# Designing a nanobody against a MoaD/ThiS family protein

The target is a MoaD/ThiS family protein from Myxococcia.

Target sequence: MCWQTWRTILKVKASFFGPIKRPWPEQSRQLEVGEGCTVEQLLSGLGYSPQDMRRVAVVRNGKRASLGTGLEEGDDLRFVLLAGGG

Starting nanobody, numbered sequentially along the chain: QVQLQESGGGLVQAGGSLRVSCAASGRTSRIKSMAWFRQAPGKEREFLAAMMNRGVRLYGDSVRGRFTISRDYAKNSVDLQLDGLRPEDTAVYYCAAKAKPLWNLGYEDFDYWGQGTQVTVSS

All structures and binding effects described here are computed, not measured.

## The target's strand and the binder's CDR3

What happens with the binder mutations p.Leu58Val, p.Tyr59Arg and p.Asn104Arg? In CDR2, Leu58 rests against target Trp24, Arg29 and Leu31, and Tyr59 hydrogen-bonds to target Arg29 and Glu32. In CDR3, Asn104 grazes target Pro23 and Pro25.

Prediction: The variant performs about like the starting nanobody in silico, so the start remains the working design. Val58 loses target Arg29. Arg59 gains a salt bridge to target Glu32 and a backbone bond to Gln30, but repulsion from target Lys11 may offset them.

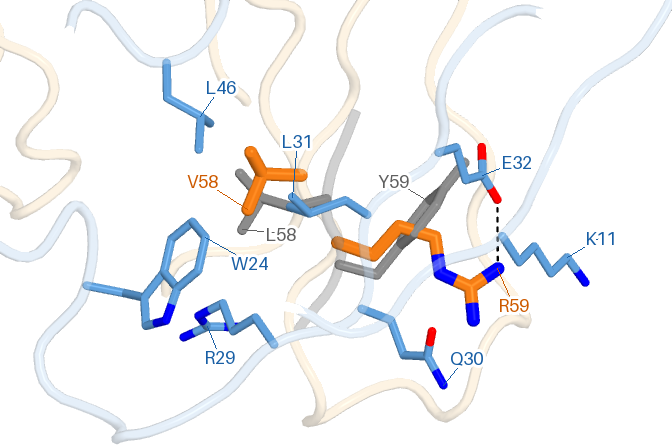
Mutations p.Tyr59Arg and p.Leu58Val near target Lys11, Trp24 and Glu32, with old side chains gray, new ones orange and target residues blue. Only one of the repeated predictions is pictured each time, with dashes for its possible hydrogen bonds; the text goes by what most predictions agree on, which may be fewer bonds.

What does p.Asn104Gly do alone, removing a side chain that only brushes target Pro23 and Pro25?

Prediction: Computed binding is essentially unchanged, and the mutation is not kept. Gly104 still skims target Pro23, and the asparagine probably contributes little.

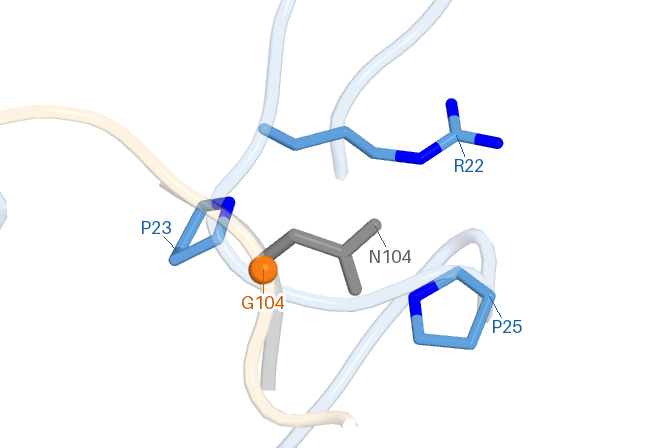
Mutation p.Asn104Gly beside target Arg22, Pro23 and Pro25.

How does p.Leu58Val fare alongside p.Trp103Asp? Leu58 touches target Trp24, Arg29 and Leu31, while Trp103 in CDR3 lies against target loop residues Lys21, Gly47 and Tyr48.

Prediction: The pair is predicted to strengthen binding, and this variant becomes the working design. Val58 keeps the same partners, whereas Asp103 hardly reaches target Lys21 and Arg22. The nanobody shifts, bringing its Leu102 against target Gly47. Smaller side chains may let it settle better, but neither mutation can be credited alone.

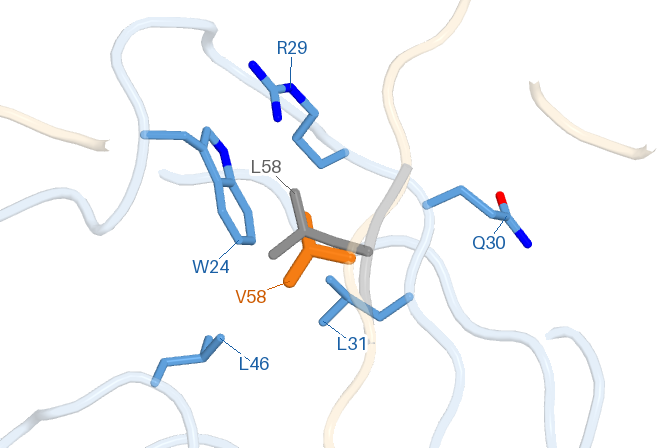
Mutation p.Leu58Val among target Trp24, Arg29 and Leu31.

## CDR2 between the target's strand and helix

Binder Val56 sits between Val33 on the target's strand and Leu42 on its helix. What follows from p.Val56Ile?

Prediction: The variant outperforms the working design in silico and replaces it. Ile56 keeps both contacts and also reaches target Gly45, so its extra carbon probably fills this nonpolar site more completely.

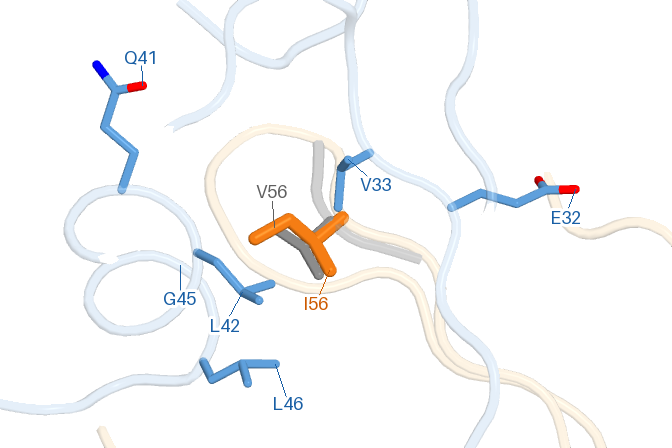
Mutation p.Val56Ile with target Val33, Leu42 and Gly45.

What about p.Val58Ile, p.Tyr59Asn and p.Pro101Asn together? Val58 meets target Trp24, Arg29 and Leu31. Tyr59 now bonds to the backbone of target Gln30 as well as to Glu32, and Pro101 in CDR3 has no lasting contact.

Prediction: These mutations are predicted to weaken binding greatly. Ile58 retains its neighbors and Asn101 stays clear of the target, but Asn59 loses the tyrosine's hydrogen bonds and packing. That loss is a plausible cause, though it is not isolated.

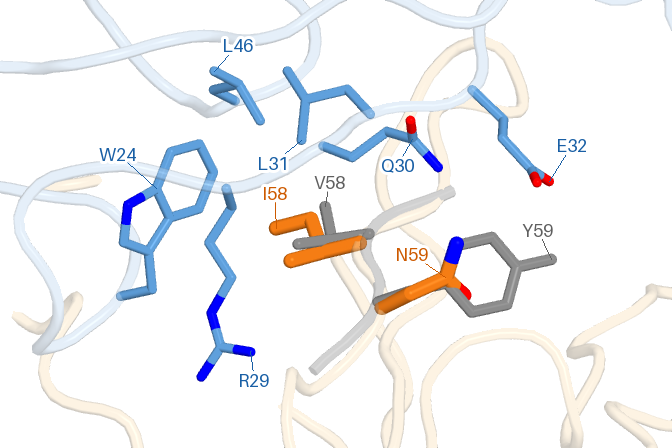
Mutations p.Val58Ile and p.Tyr59Asn near target Trp24, Gln30, Leu31 and Glu32.

How does the design respond to p.Ile56Thr with p.Lys98Ile? Ile56 nestles against target Val33, Leu42 and Gly45, while Lys98 in CDR3 has no steady partner on the target.

Prediction: The variant underperforms severely in silico and cannot be placed reliably on the target. With no dependable contacts to inspect, either mutation could be responsible.

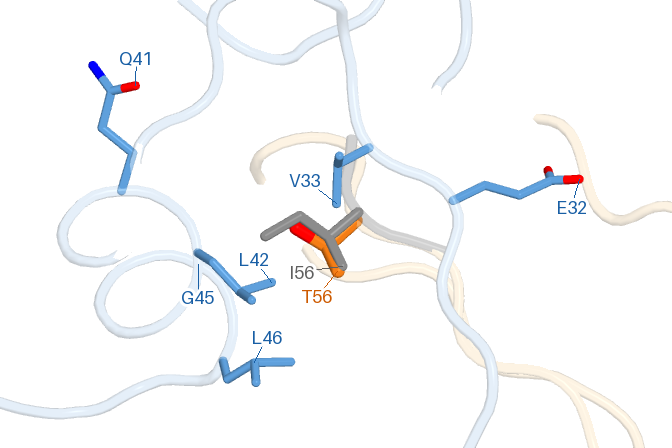
Mutation p.Ile56Thr laid onto the earlier design's pose, near target Val33, Leu42 and Gly45.

And p.Ile56Thr by itself, at that same contact with target Val33, Leu42 and Gly45?

Prediction: It is enough to weaken predicted binding sharply, again leaving the pose uncertain. Threonine is close in shape to the starting valine but carries a hydroxyl, which is probably costly to bury among these nonpolar groups.

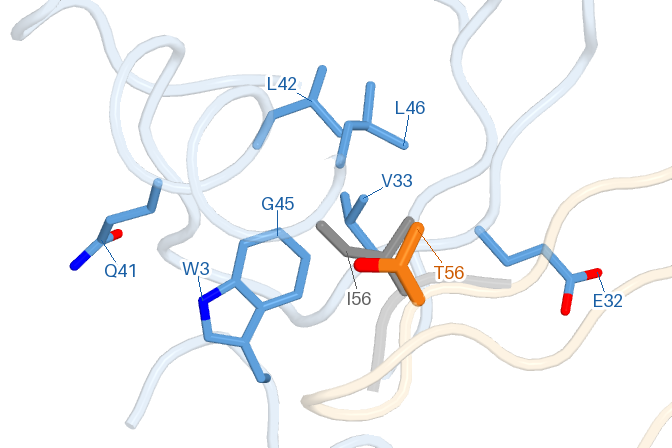
Mutation p.Ile56Thr with target Val33, Leu42 and Gly45.

Binder Met52 in CDR2 leans on Leu46 of the target's helix, and binder Asn104 now holds no stable contact. What comes of p.Met52Leu with p.Asn104Gly?

Prediction: In silico, the variant underperforms by a wide margin. Leu52 scarcely reaches target Leu46, and the binder loses backbone bonds to target Gly45 and Gln30. Since p.Asn104Gly is neutral in the starting design, suspicion falls on the leucine, which is shorter and more branched than methionine.

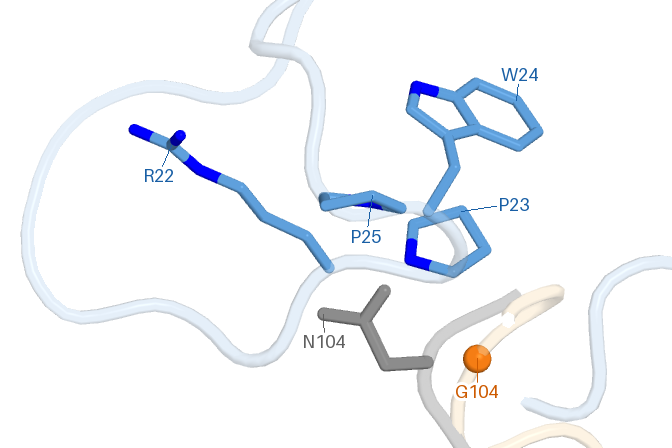
Mutation p.Asn104Gly beside target Arg22, Pro23, Trp24 and Pro25.

What do p.Ile56Phe, p.Leu102Val and p.Asp103Leu do together? Ile56 contacts target Val33, Leu42 and Gly45. In CDR3, Leu102 covers target Pro23, Gly47 and Tyr48, while Asp103 has no regular partner.

Prediction: The set is predicted to weaken binding markedly, and no trustworthy pose emerges. A phenyl ring may be too large for the site that holds isoleucine, although the CDR3 mutations could also contribute.

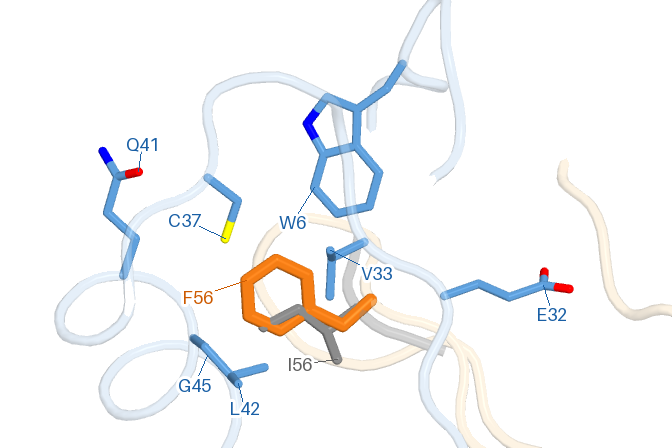
Mutation p.Ile56Phe among target Val33, Cys37, Leu42 and Gly45.

## The CDR3 rim and the polar contacts of CDR2

What is the effect of p.Val58Ile with p.Asn104Leu? Val58 fits against target Trp24, Arg29 and Leu31, and Asn104 makes no sustained contact.

Prediction: The variant underperforms in silico. Ile58 keeps the same partners and Leu104 gains target Ile20 and Lys21, so the contacts do not explain the result. Both variants carrying Ile58 fare worse, hinting that valine fits better, but neither tests it alone.

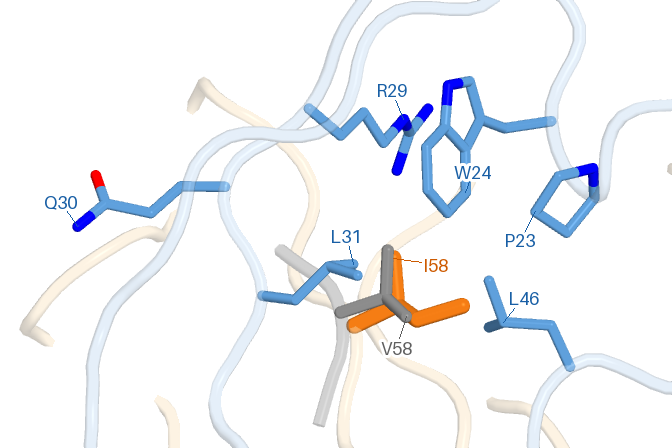
Mutation p.Val58Ile with target Trp24, Arg29 and Leu31.

Binder Leu102 lies across target Pro23, Gly47 and Tyr48. What happens when p.Leu102Thr makes it smaller and more polar?

Prediction: Modelled binding stays about level, and the working design keeps leucine. Thr102 has no persistent contact with the target, which suggests that this patch of packing adds little.

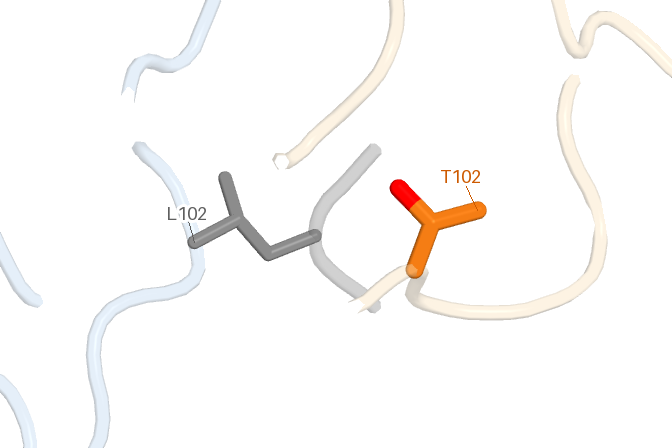
Mutation p.Leu102Thr, with the old binder laid onto the new pose and no target residue close enough to draw.

How do p.Met52Leu, p.Arg57Lys and p.Asn104Gly fare as a set? Met52 touches target Leu46. Arg57 in CDR2 holds target Glu32 through a salt bridge and a backbone bond, while Asn104 lacks a steady contact.

Prediction: The variant underperforms heavily in silico, with no dependable placement on the target. Lysine preserves the positive charge, but its effect cannot be judged because the other two mutations already cause a large predicted loss.

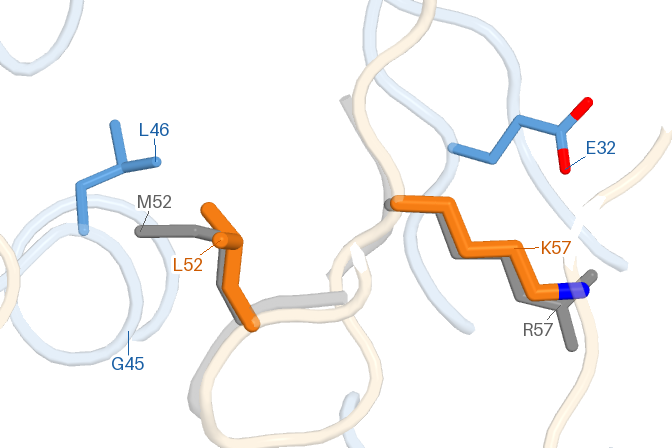
Mutations p.Arg57Lys and p.Met52Leu near target Glu32, Gly45 and Leu46.

What results from p.Arg54Ile with p.Leu102Trp? Arg54 in CDR2 hydrogen-bonds to target Ser44 and touches Cys2, Gln41 and Gly45. Binder Leu102 meets target Pro23, Gly47 and Tyr48.

Prediction: The pair is predicted to weaken binding substantially. Ile54 gives up target Gln41 and Ser44, and binder Asn53 loses its backbone bond to target Gly45. Trp102 lies against target Lys21, Arg22 and Pro23. A looser hold on the helix may be the cause, though the bulky tryptophan could share the blame.

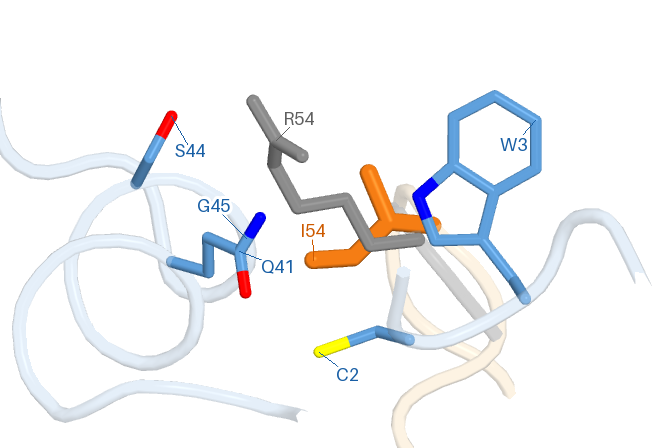
Mutation p.Arg54Ile with target Cys2, Gln41, Ser44 and Gly45.

Binder Tyr59 rests on target Glu32, hydrogen-bonds to it and pairs with the backbone of target Gln30. What does p.Tyr59Glu do?

Prediction: This mutation is predicted to weaken binding. The backbone bond survives, but Glu59 loses the tyrosine's other contacts and puts a negative charge beside target Glu32. Repulsion is a likely factor, consistent with the earlier tolerance of a variant carrying arginine here.

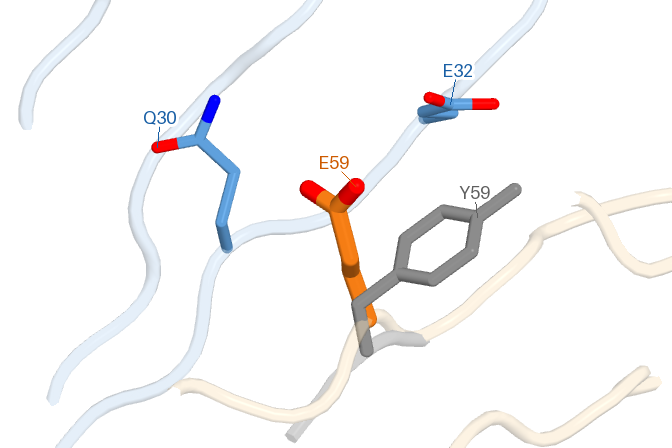
Mutation p.Tyr59Glu beside target Gln30 and Glu32.

## The target's loops and the neighboring CDR2 site

What happens with p.Asn53Leu, p.Gly55Asp and p.Asn104Glu? In CDR2, Asn53 bonds through its backbone to target Gly45, and Gly55 skims target Trp3 and Glu32. Asn104 has no settled partner.

Prediction: This variant outperforms the working design in silico, and all three mutations are carried forward. Leu53 preserves the backbone bond, Asp55 only grazes target Glu32, and Glu104 now rests against target Pro19 and Ile20. That new contact may help, as may a negative charge near target Lys21 and Arg22, but the individual contributions are unknown.

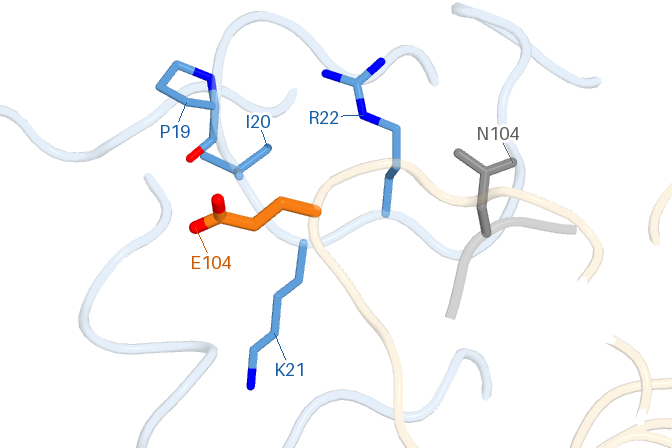
Mutation p.Asn104Glu near target Pro19, Ile20, Lys21 and Arg22, with the old binder laid onto the new pose.

Binder Asp103 now forms a backbone bond with target Arg22, and Glu104 contacts target Pro19 and Ile20. How does p.Asp103Ile with p.Glu104Met compare?

Prediction: It underperforms in silico. Ile103 loses the backbone bond, Met104 moves to target Lys21 and Arg22, and binder Leu102 loses some packing. Acidic side chains may suit this positively charged loop better than nonpolar ones, although neither acid forms a modelled salt bridge.

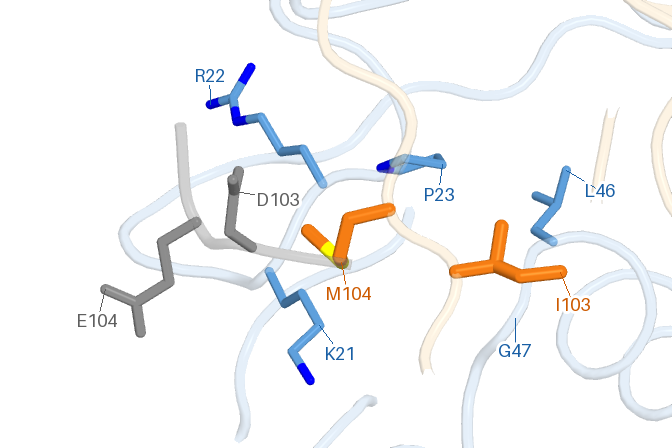
Mutations p.Glu104Met and p.Asp103Ile near target Lys21, Arg22, Leu46 and Gly47, with the old binder laid onto the new pose.

What does p.Gly106Met do to a CDR3 glycine that lightly brushes the target loop from Arg22 to Pro25?

Prediction: Adding the side chain is predicted to weaken binding. Met106 manages only a glancing contact with target Arg22. Glycine's small size or flexibility may help CDR3 lie close to the target.

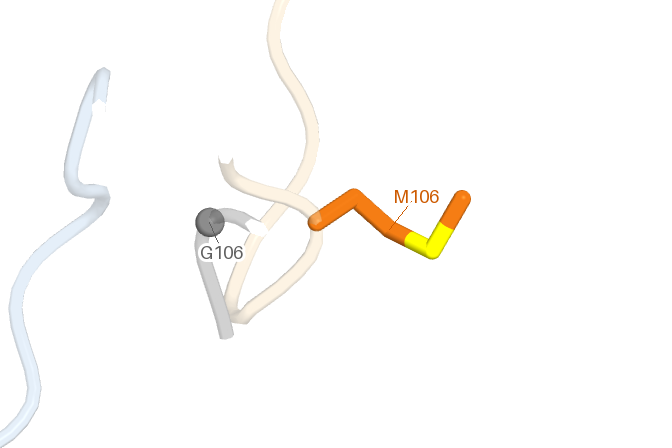
Mutation p.Gly106Met, with the old binder laid onto the new pose and no target residue near enough to draw.

What follows from p.Arg57Ser, p.Tyr59Phe and p.Leu102Gly? Arg57 and Tyr59 both engage target Glu32, and Leu102 touches target Lys21, Pro23, Gly47 and Tyr48.

Prediction: The variant greatly underperforms in silico, and its position on the target is unresolved. Serine lacks arginine's charge and phenylalanine lacks tyrosine's hydroxyl, so a lost grip on target Glu32 is plausible. The glycine might also loosen CDR3.

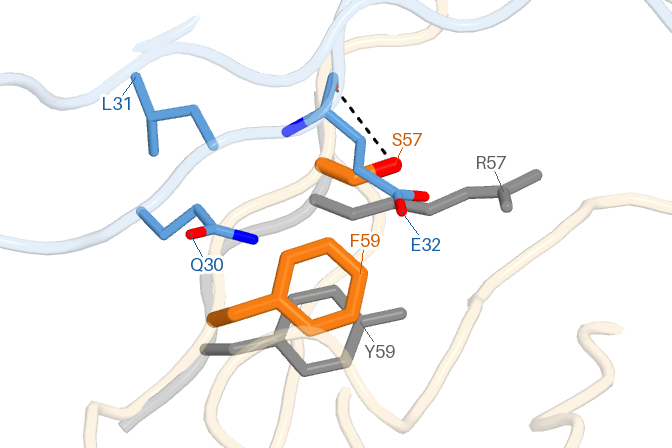
Mutations p.Tyr59Phe and p.Arg57Ser along target Gln30, Leu31 and Glu32.

How do p.Met52Leu, p.Leu53Pro and p.Glu104Gly fare? Met52 contacts target Leu46, Leu53 bonds to the backbone of target Gly45, and Glu104 meets target Pro19 and Ile20.

Prediction: Together they are predicted to weaken binding considerably. Leu52 and Gly104 make only faint contacts, and backbone bonds to target Gly45 and Gln30 disappear. Proline has no amide hydrogen and restricts the backbone, which may explain the loss at target Gly45, but any of the mutations could contribute.

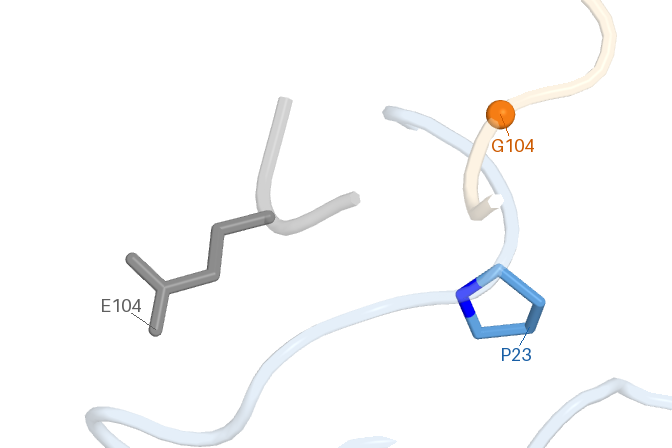
Mutation p.Glu104Gly near target Pro23, with the old binder laid onto the new pose.

## The whole interface

The best design carries p.Asn53Leu, p.Gly55Asp, p.Val56Ile, p.Leu58Val, p.Trp103Asp and p.Asn104Glu. It far outperforms the starting nanobody in silico, and its interface is predicted with moderate confidence.

Final sequence: QVQLQESGGGLVQAGGSLRVSCAASGRTSRIKSMAWFRQAPGKEREFLAAMMLRDIRVYGDSVRGRFTISRDYAKNSVDLQLDGLRPEDTAVYYCAAKAKPLDELGYEDFDYWGQGTQVTVSS

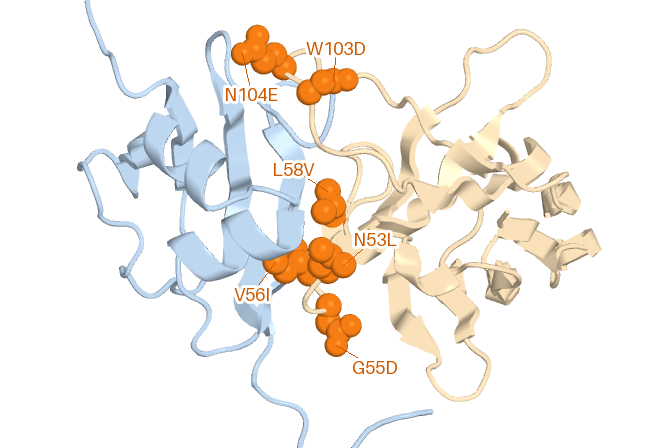
The final complex, with the target pale blue, the binder pale orange and side chains that differ from the start as orange spheres.

The predictions favor a binder whose CDR2 spans the target's strand and helix. The clearest preference is at binder position 56, where nonpolar isoleucine fits against target Val33, Leu42 and Gly45. Combined mutations also suggest keeping a flexible Met52 against target Leu46, a compact Val58 against target Trp24 and Leu31, and a long, polar Arg54 along the helix.

Beside this core, the predictions favor a positive charge at binder position 57 and a hydrogen-bonding tyrosine at 59 to meet target Glu32, along with intact backbone bonds to target Gln30, Glu32 and Gly45. In CDR3 they favor glycine at 106 and, less certainly, acidic residues at 103 and 104, while 102 tolerates threonine.

The binder changes to avoid are threonine at 56, a negative charge at 59 and a large side chain at 106. Leucine at 52, proline at 53, an aromatic ring at 56 and isoleucine at 58 are also suspect, though each appears only alongside other mutations.